# Mutating a minibinder against an Oceanobacillus acyl-CoA thioesterase

The target, an acyl-CoA thioesterase from Oceanobacillus: MTHEIEVYVRFSETDALGHVNNVSYLIYFEEARTKFFDEVCGNKELAESFILASVTCDYLSQAFAAQILKIETRVSRVGKKSFTVEHLLKDKETNGIIAKGTAVLVAFDYKIQKTISIPSGVRSRLENRLVSN

The starting binder, 76 residues long: GMRLTVRLAGFDPDDDASDPEARFTLDAAVLDVALAPLQSGADALERISSDGDWIYTARRRAPEDFEIVARLRPRN

Folding the sequences together gives this model.
């Protein structure tokens, strides 16, 4: 089972030609991974213990104002301190692939201001969602 | 297709000795302003985040591959 959210494209997220701004895609991915991570952690304090190290977007086709999009999120790698999620952005009506995203998140302890190993409870939940492709 | 990567400077998440100085967050308005000139032919540029705390170094790595690296500004 894949984690999924819906996003309604607002006019302010598009340019004068009606195409979604390239950076808006990154914000859609941010919403998707935040919601995914809240579910994985089950605890806001634990969810807030991860920071973004990088995000990449591959733009495959365009999206438009008033379109409804689906964003699927899956875990593709679990490392010692970090994990990788992959996002697939689709048109809800057609299932056409619009973009692919990749984000690397790192466990971080704000009390000591250092990266840490992924806590074991969170690690288990991430590994249970790790898919082979 | 086009590829855009946005990442934290000087941080390797797989390196035990590598720690970030501060939490990186996406600043969509500034990222958009940084990306547009690269798509119009610029090879590189810098922008300052809206809060003034970050330097975004943006560059074109290949015709359809762009990178924006965020670095915390020196305070003193």
């Amino acid at each position: 089972m894949t984690h999924e959210i819906e996003v309604y494209v607002r006019f302010s997220e598009t340019d004068a030609l009606g195409h979604v701004n390239n950076v808006s895609y990154l914000i859609y991915f941010e919403e998707a991974r935040t919601k995914f991570f809240d579910e994985v952690c089950g605890n806001k304090e634990l969810a807030e213990s991860f920071i973004l190290a990088s995000v990449t977007c591959d733009y495959l086709s365009q999206a438009f104002a008033a379109q409804i999009l689906k964003i699927e999120t899956r875990v593709s790698r679990v490392g010692k301190k970090s994990f990788t999620v992959e996002h697939l952005l689709k048109d809800k009506e057609t299932n056409g692939i619009i973009a692919k995203g990749t984000a690397v998140l790192v466990a971080f302890d704000y009390k000591i201001q250092k990266t840490i190993s992924i806590p074991s409870g969170v690690r288990s939940r991430l590994e249970n969602r790790l898919v082979s492709n | 297709g086009m590829r855009l990567t946005v990442r934290l400077a000087g941080f390797d998440p797989d390196d035990d000795a590598s720690d970030p100085e501060a939490r990186f967050t996406l600043d969509a308005a500034v990222l958009d302003v940084a990306l547009a000139p690269l798509q119009s032919g610029a090879d590189a540029l810098e922008r300052i985040s809206s809060d003034g705390d970050w330097i975004y170094t943006a560059r074109r790595r290949a015709p359809e591959d762009f990178e924006i690296v965020a670095r915390l500004r020196p305070r003193n």

The site centred on an exposed strand of the target, Ala53 to Tyr59, which paired with the binder's first strand through backbone hydrogen bonds. The long binder loop that followed covered hydrophobic target residues, including Ile51, Leu52, Val106 and Phe108, and set acidic side chains against target Lys80 and Lys114. The binder's first helix lay on a target helix bearing Asn22, Val23 and Ile27.

Nothing was measured; all structures and outcomes here are computed predictions.

## Candidate 1: p.Met2Arg/p.Phe11Arg

Arginine replaced binder Met2, a strand residue against target Asn22 and Tyr59, and Phe11, a loop residue on target Ala53 and Val106. Predicted binding was weaker than for the starting design, which remained the running best. Arg2 held Tyr59 but not Asn22, and Arg11 found no stable partner. Uncovering the hydrophobic patch was a plausible cost, though neither mutation was tried alone.

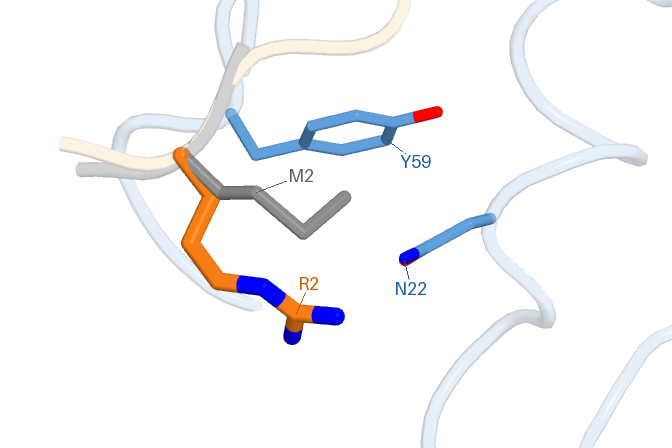
Binder p.Met2Arg beside target Asn22 and Tyr59, with the old side chain gray, the new one orange and target residues blue. The close-ups each come from a single predicted structure, whose polar contacts are dashed; the text counts only contacts that most of the models share.

## Candidate 2: p.Asp16Glu/p.Leu31Glu

Binder Asp16, in the loop, formed a salt bridge with target Lys80 and a backbone hydrogen bond with Lys81; helical Leu31 touched target Val23. Changing both to glutamate was predicted to be deleterious. Glu16 merely rested on Lys80, while Glu31 stayed on Val23. Placing a carboxylate against that valine may have been the penalty.

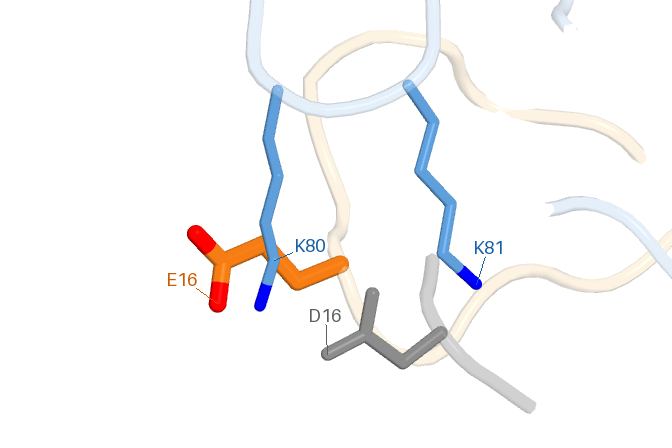
Binder p.Asp16Glu with target Lys80 and Lys81.

## Candidate 3: p.Leu8Glu/p.Leu31Ile

Binder Leu8, whose backbone paired with target Ala53, became glutamate, and Leu31, on target Val23, became isoleucine. The combination was predicted to be neutral and was not kept. Glu8 preserved the strand pairing, and Ile31 reached target Leu26 as well as Val23. Each replacement apparently supplied what mattered: a backbone at 8 and a hydrophobic surface at 31.

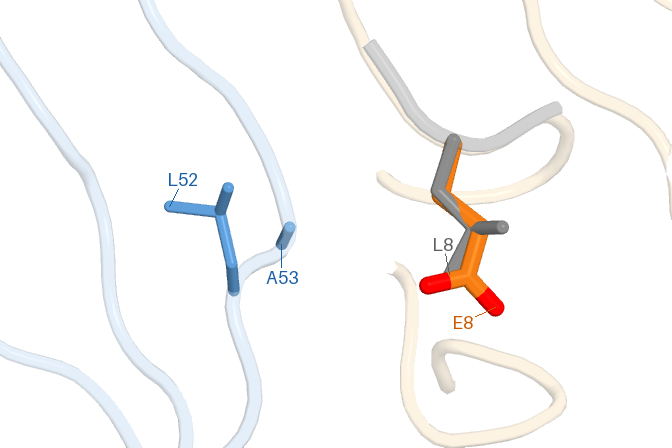
Binder p.Leu8Glu near target Leu52 and Ala53.

## Candidate 4: p.Pro20Leu

Leucine replaced binder Pro20, which sat in the loop against target Ile51, Phe108 and Thr115. Predicted binding was essentially unchanged, so proline stayed. Leu20 kept Ile51 and Thr115 but left Phe108, suggesting that another nonpolar side chain could stand in for the ring.

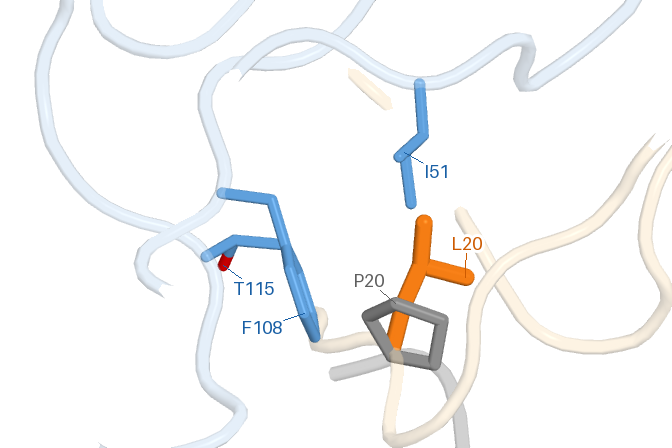
Binder p.Pro20Leu among target Ile51, Phe108 and Thr115.

## Candidate 5: p.Asp32Arg

In the binder's first helix, Asp32 lay against target Val23. Mutating it to arginine was predicted to strengthen binding, and this became the running best. Arg32 retained Val23, extended to target Asn21 and hydrogen-bonded to Ser24. The gain could have come from removing a carboxylate beside a hydrophobic residue, so the new contacts were not necessarily its cause.

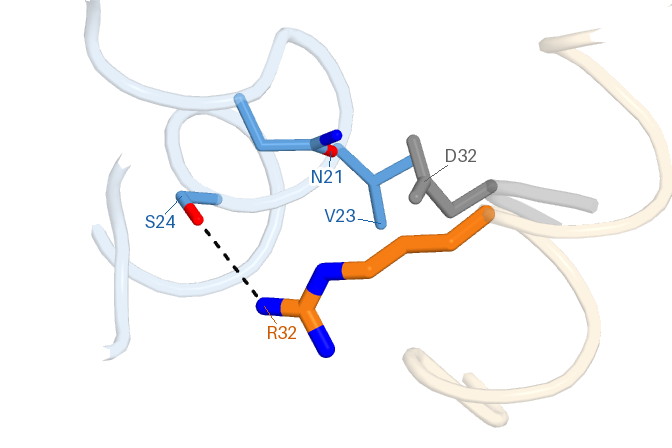
Binder p.Asp32Arg with target Asn21, Val23 and Ser24.

## Candidate 6: p.Leu8Phe

With Arg32 carried forward, phenylalanine replaced binder Leu8, the backbone partner of target Ala53. By the model, this candidate was less likely to bind. Phe8 kept the hydrogen bond and added packing against Ala53, so the contacts did not explain the decline.

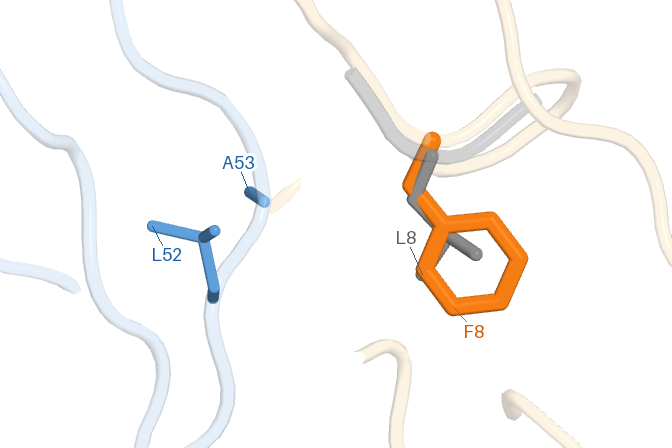
Binder p.Leu8Phe near target Leu52 and Ala53.

## Candidate 7: p.Pro20Asn/p.Leu31Tyr

Binder Pro20, on target Ile51, Phe108 and Thr115, became asparagine, while Leu31, on target Val23, became tyrosine. Predicted binding was far weaker. Asn20 only grazed the target, whereas Tyr31 met target Asn22, Val23 and Leu26. A polar amide probably suited the proline's largely hydrophobic seat poorly, although the bulky tyrosine could also have contributed.

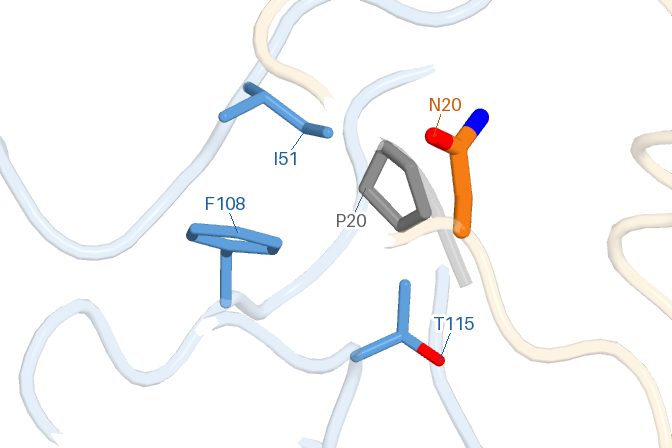
Binder p.Pro20Asn among target Ile51, Phe108 and Thr115.

## Candidate 8: p.Met2Thr/p.Phe24Leu

Threonine replaced binder Met2, which touched target Asn22 and Tyr59, and leucine replaced loop residue Phe24, which covered target Leu52. Together they were predicted to weaken binding. Thr2 held Tyr59 but lost Asn22; Leu24 stayed on Leu52 and added a backbone hydrogen bond to it. Either smaller side chain may have fitted less well than the original.

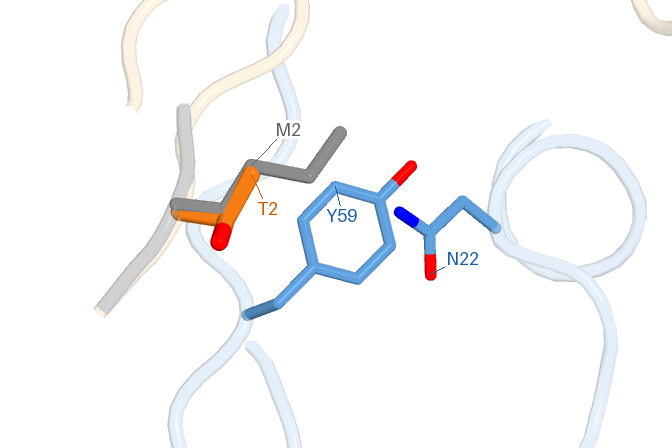
Binder p.Met2Thr beside target Asn22 and Tyr59.

## Candidate 9: p.Arg3Glu/p.Leu4His

On the binder's first strand, Arg3 lay across target Thr56 and formed a salt bridge with Asp58, while Leu4 paired with target Cys57 and touched Tyr59. Changing them to glutamate and histidine was predicted to be strongly deleterious. The model could no longer place the binder reliably, so new contacts could not be read. Repulsion between Glu3 and Asp58 was a likely factor, as was poorer packing by the more polar histidine.

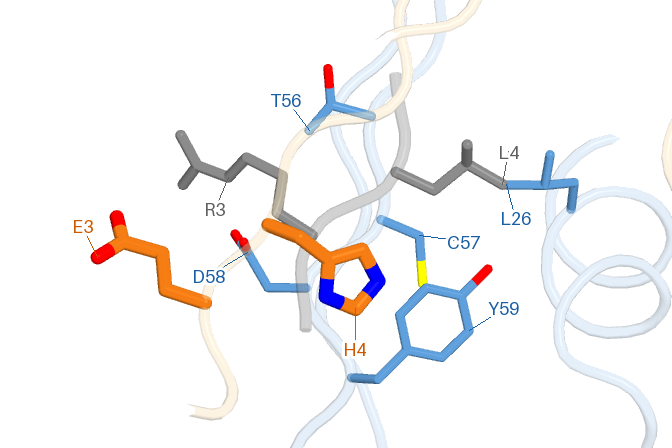
Binder p.Arg3Glu/p.Leu4His laid onto the earlier design's pose, with target Leu26, Thr56, Cys57, Asp58 and Tyr59.

## Candidate 10: p.Arg23Trp

Binder Arg23, in the loop, rested on target Ile51 and Tyr110. Tryptophan here was predicted to be neutral and was not adopted. Trp23 only brushed Ile51, which suggested that the arginine's contacts had been worth little on balance.

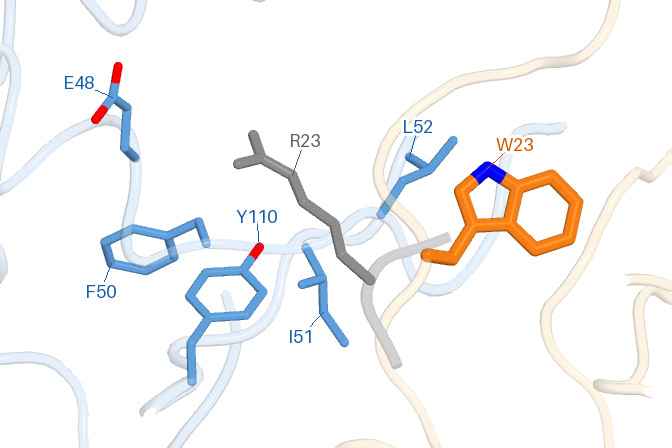
Binder p.Arg23Trp with target Glu48, Phe50, Ile51, Leu52 and Tyr110.

## Candidate 11: p.Leu8Asn

Asparagine replaced binder Leu8, across the strand pairing from target Ala53. The mutation was predicted to weaken binding. Asn8 kept the backbone bond and packed against Ala53, but the downstream loop lost contacts with target Lys80, Phe108 and Thr115. Asparagine's backbone preferences, which suit strands poorly, may have disturbed the entry into that loop.

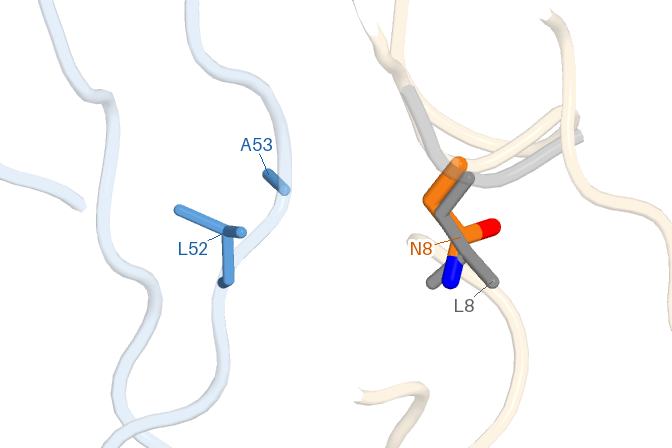
Binder p.Leu8Asn near target Leu52 and Ala53.

## Candidate 12: p.Asp19Thr/p.Glu21Thr

In the binder loop, Asp19 formed a salt bridge with target Lys114 and hydrogen bonds with Thr115, while Glu21 skimmed target Gln113. Making both threonine left predicted binding about the same, and the running best stood. The threonines made only glancing contacts around target Phe108 and Gln113. Asp19's polar bonds thus seemed dispensable, perhaps because water competes well for such partners.

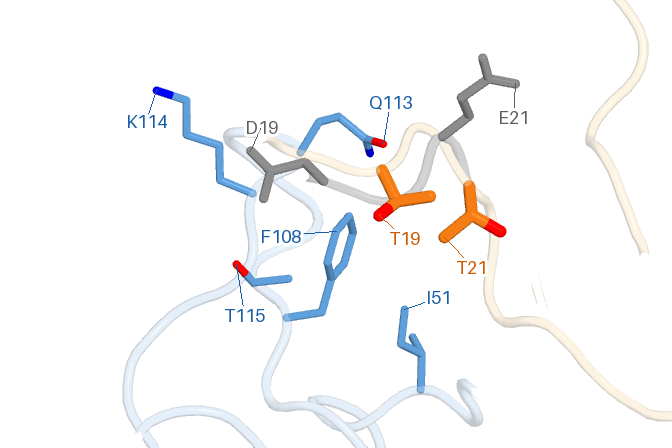
Binder p.Asp19Thr/p.Glu21Thr with target Ile51, Phe108, Gln113, Lys114 and Thr115.

## Candidate 13: p.Glu21Gln/p.Phe24Tyr

Binder Glu21, at the fringe of target Gln113, became glutamine, and Phe24, on target Leu52, became tyrosine. The model made this candidate less likely to bind. Both positions kept their partners, though binder Leu26 left target Val55 and binder Arg32 left target Asn21. The added hydroxyl may have been unwelcome near Leu52, but its effect was not isolated.

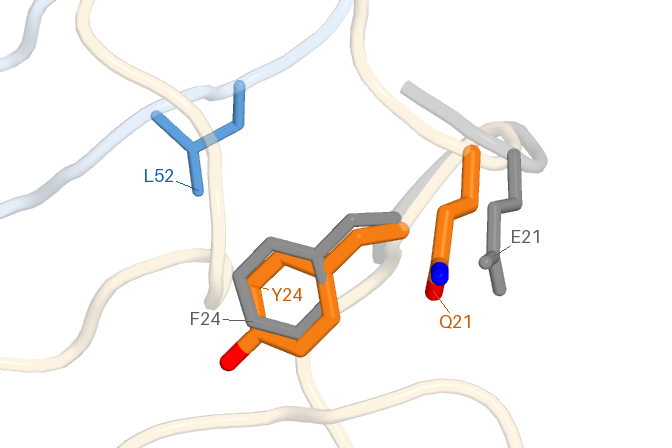
Binder p.Glu21Gln/p.Phe24Tyr with target Leu52.

## Candidate 14: p.Arg32Val

Valine replaced binder Arg32, which contacted target Asn21, Val23 and Ser24. The change was predicted to be neutral, and arginine was retained. Val32 touched only Val23 yet did about as well, so the earlier gain probably owed more to losing aspartate than to arginine's reach or charge.

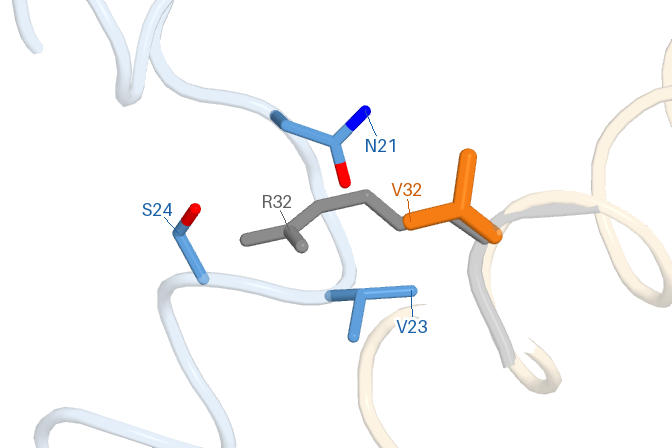
Binder p.Arg32Val with target Asn21, Val23 and Ser24.

## Candidate 15: p.Asp19Glu/p.Arg23Pro

Binder Asp19, bonded to target Lys114 and Thr115, became glutamate, and Arg23, on target Ile51 and Tyr110, became proline. The pair was predicted to be beneficial and joined Arg32 in the running best. Glu19 kept the Thr115 hydrogen bonds and touched Lys114 without a salt bridge. Pro23 lay against target Phe108 and Tyr110, and binder Asp14 gained a salt bridge with target Arg77. Proline packs well on aromatic rings and may have stiffened the loop, but the credit belonged to the pair.

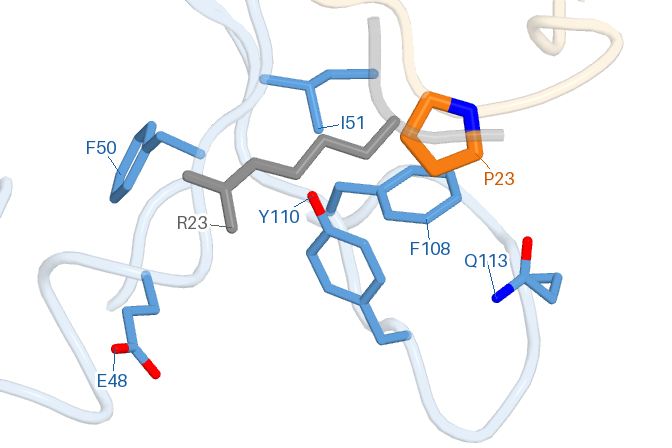
Binder p.Arg23Pro with target Glu48, Phe50, Ile51, Phe108, Tyr110 and Gln113.

## Candidate 16: p.Leu8Ala

On this background, binder Leu8, still paired with target Ala53, was trimmed to alanine. Predicted binding hardly moved, and leucine stayed. Ala8 kept the backbone bond, while binder Phe11 shifted from target Val106 and Thr115 toward Ser54 and Val104. The leucine side chain appeared to contribute little.

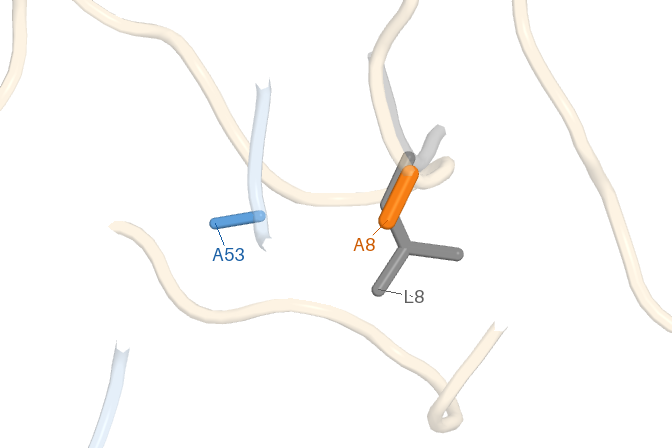
Binder p.Leu8Ala beside target Ala53.

## Candidate 17: p.Asp16Glu/p.Ala62Gly

Glutamate replaced binder Asp16, the salt-bridge partner of target Lys80, and glycine replaced Ala62, a third-strand binder residue with no lasting target contact. These mutations were predicted to be neutral and were not carried forward. Glu16 kept the salt bridge, and Gly62 gained no partner. This pointed to p.Leu31Glu as the likelier liability in candidate 2, although the backgrounds differed.

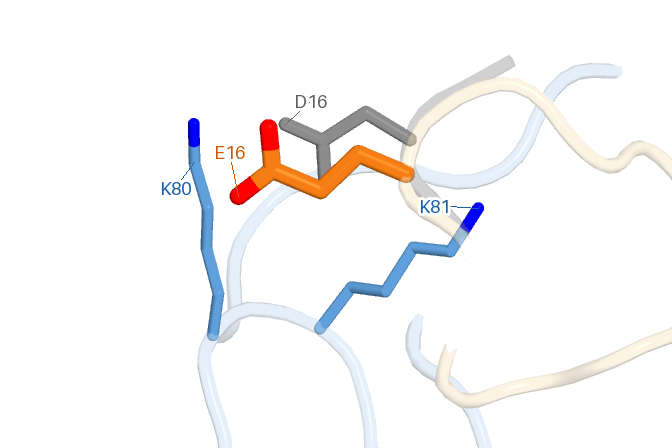
Binder p.Asp16Glu with target Lys80 and Lys81.

## The final design and what the target wants

The best design overall was candidate 15, carrying p.Asp19Glu/p.Arg23Pro/p.Asp32Arg. Its predicted binding was far stronger than that of the starting design, and its interface was modelled with confidence.

Its sequence: GMRLTVRLAGFDPDDDASEPEAPFTLDAAVLRVALAPLQSGADALERISSDGDWIYTARRRAPEDFEIVARLRPRN

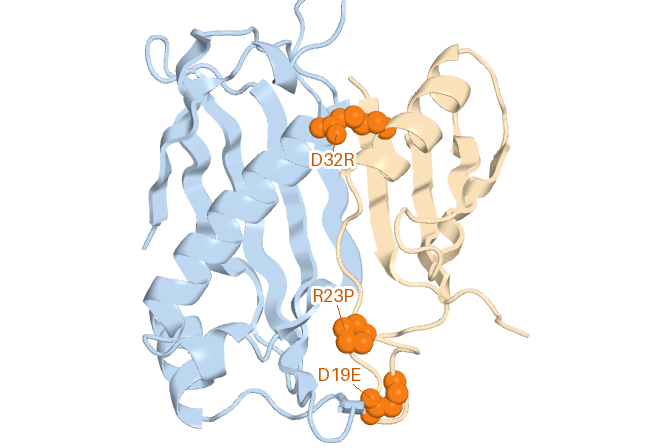
The whole final complex, with the target pale blue, the binder pale orange and side chains that differ from the start as orange spheres.

The predictions favored a binder strand, residues 2 to 8, paired with target Ala53 to Tyr59. It did best with Met2 and Leu4 against target Tyr59 and a positive Arg3 opposite target Asp58; an acid at 3 combined with histidine at 4 was very costly. Position 8 worked mainly through its backbone, accepting leucine, alanine or, in a paired mutation, glutamate, but doing worse with phenylalanine or asparagine.

In the binder loop, the predictions favored nonpolar cover for the target's hydrophobic surface: phenylalanine at 11 and 24, and proline or leucine at 20. Pro23, against the target's aromatic rings, was preferred together with Glu19. Either acid served at 16 opposite target Lys80, whereas the salt bridge from position 19 appeared optional.

On the binder helix, facing target Val23, the predictions favored leucine or isoleucine at 31, and arginine or valine over aspartate at 32. The broad pattern to avoid, inferred partly from paired mutations, was an acid beside target Val23, or a charged or polar group at binder positions 11, 20, 24 and 31.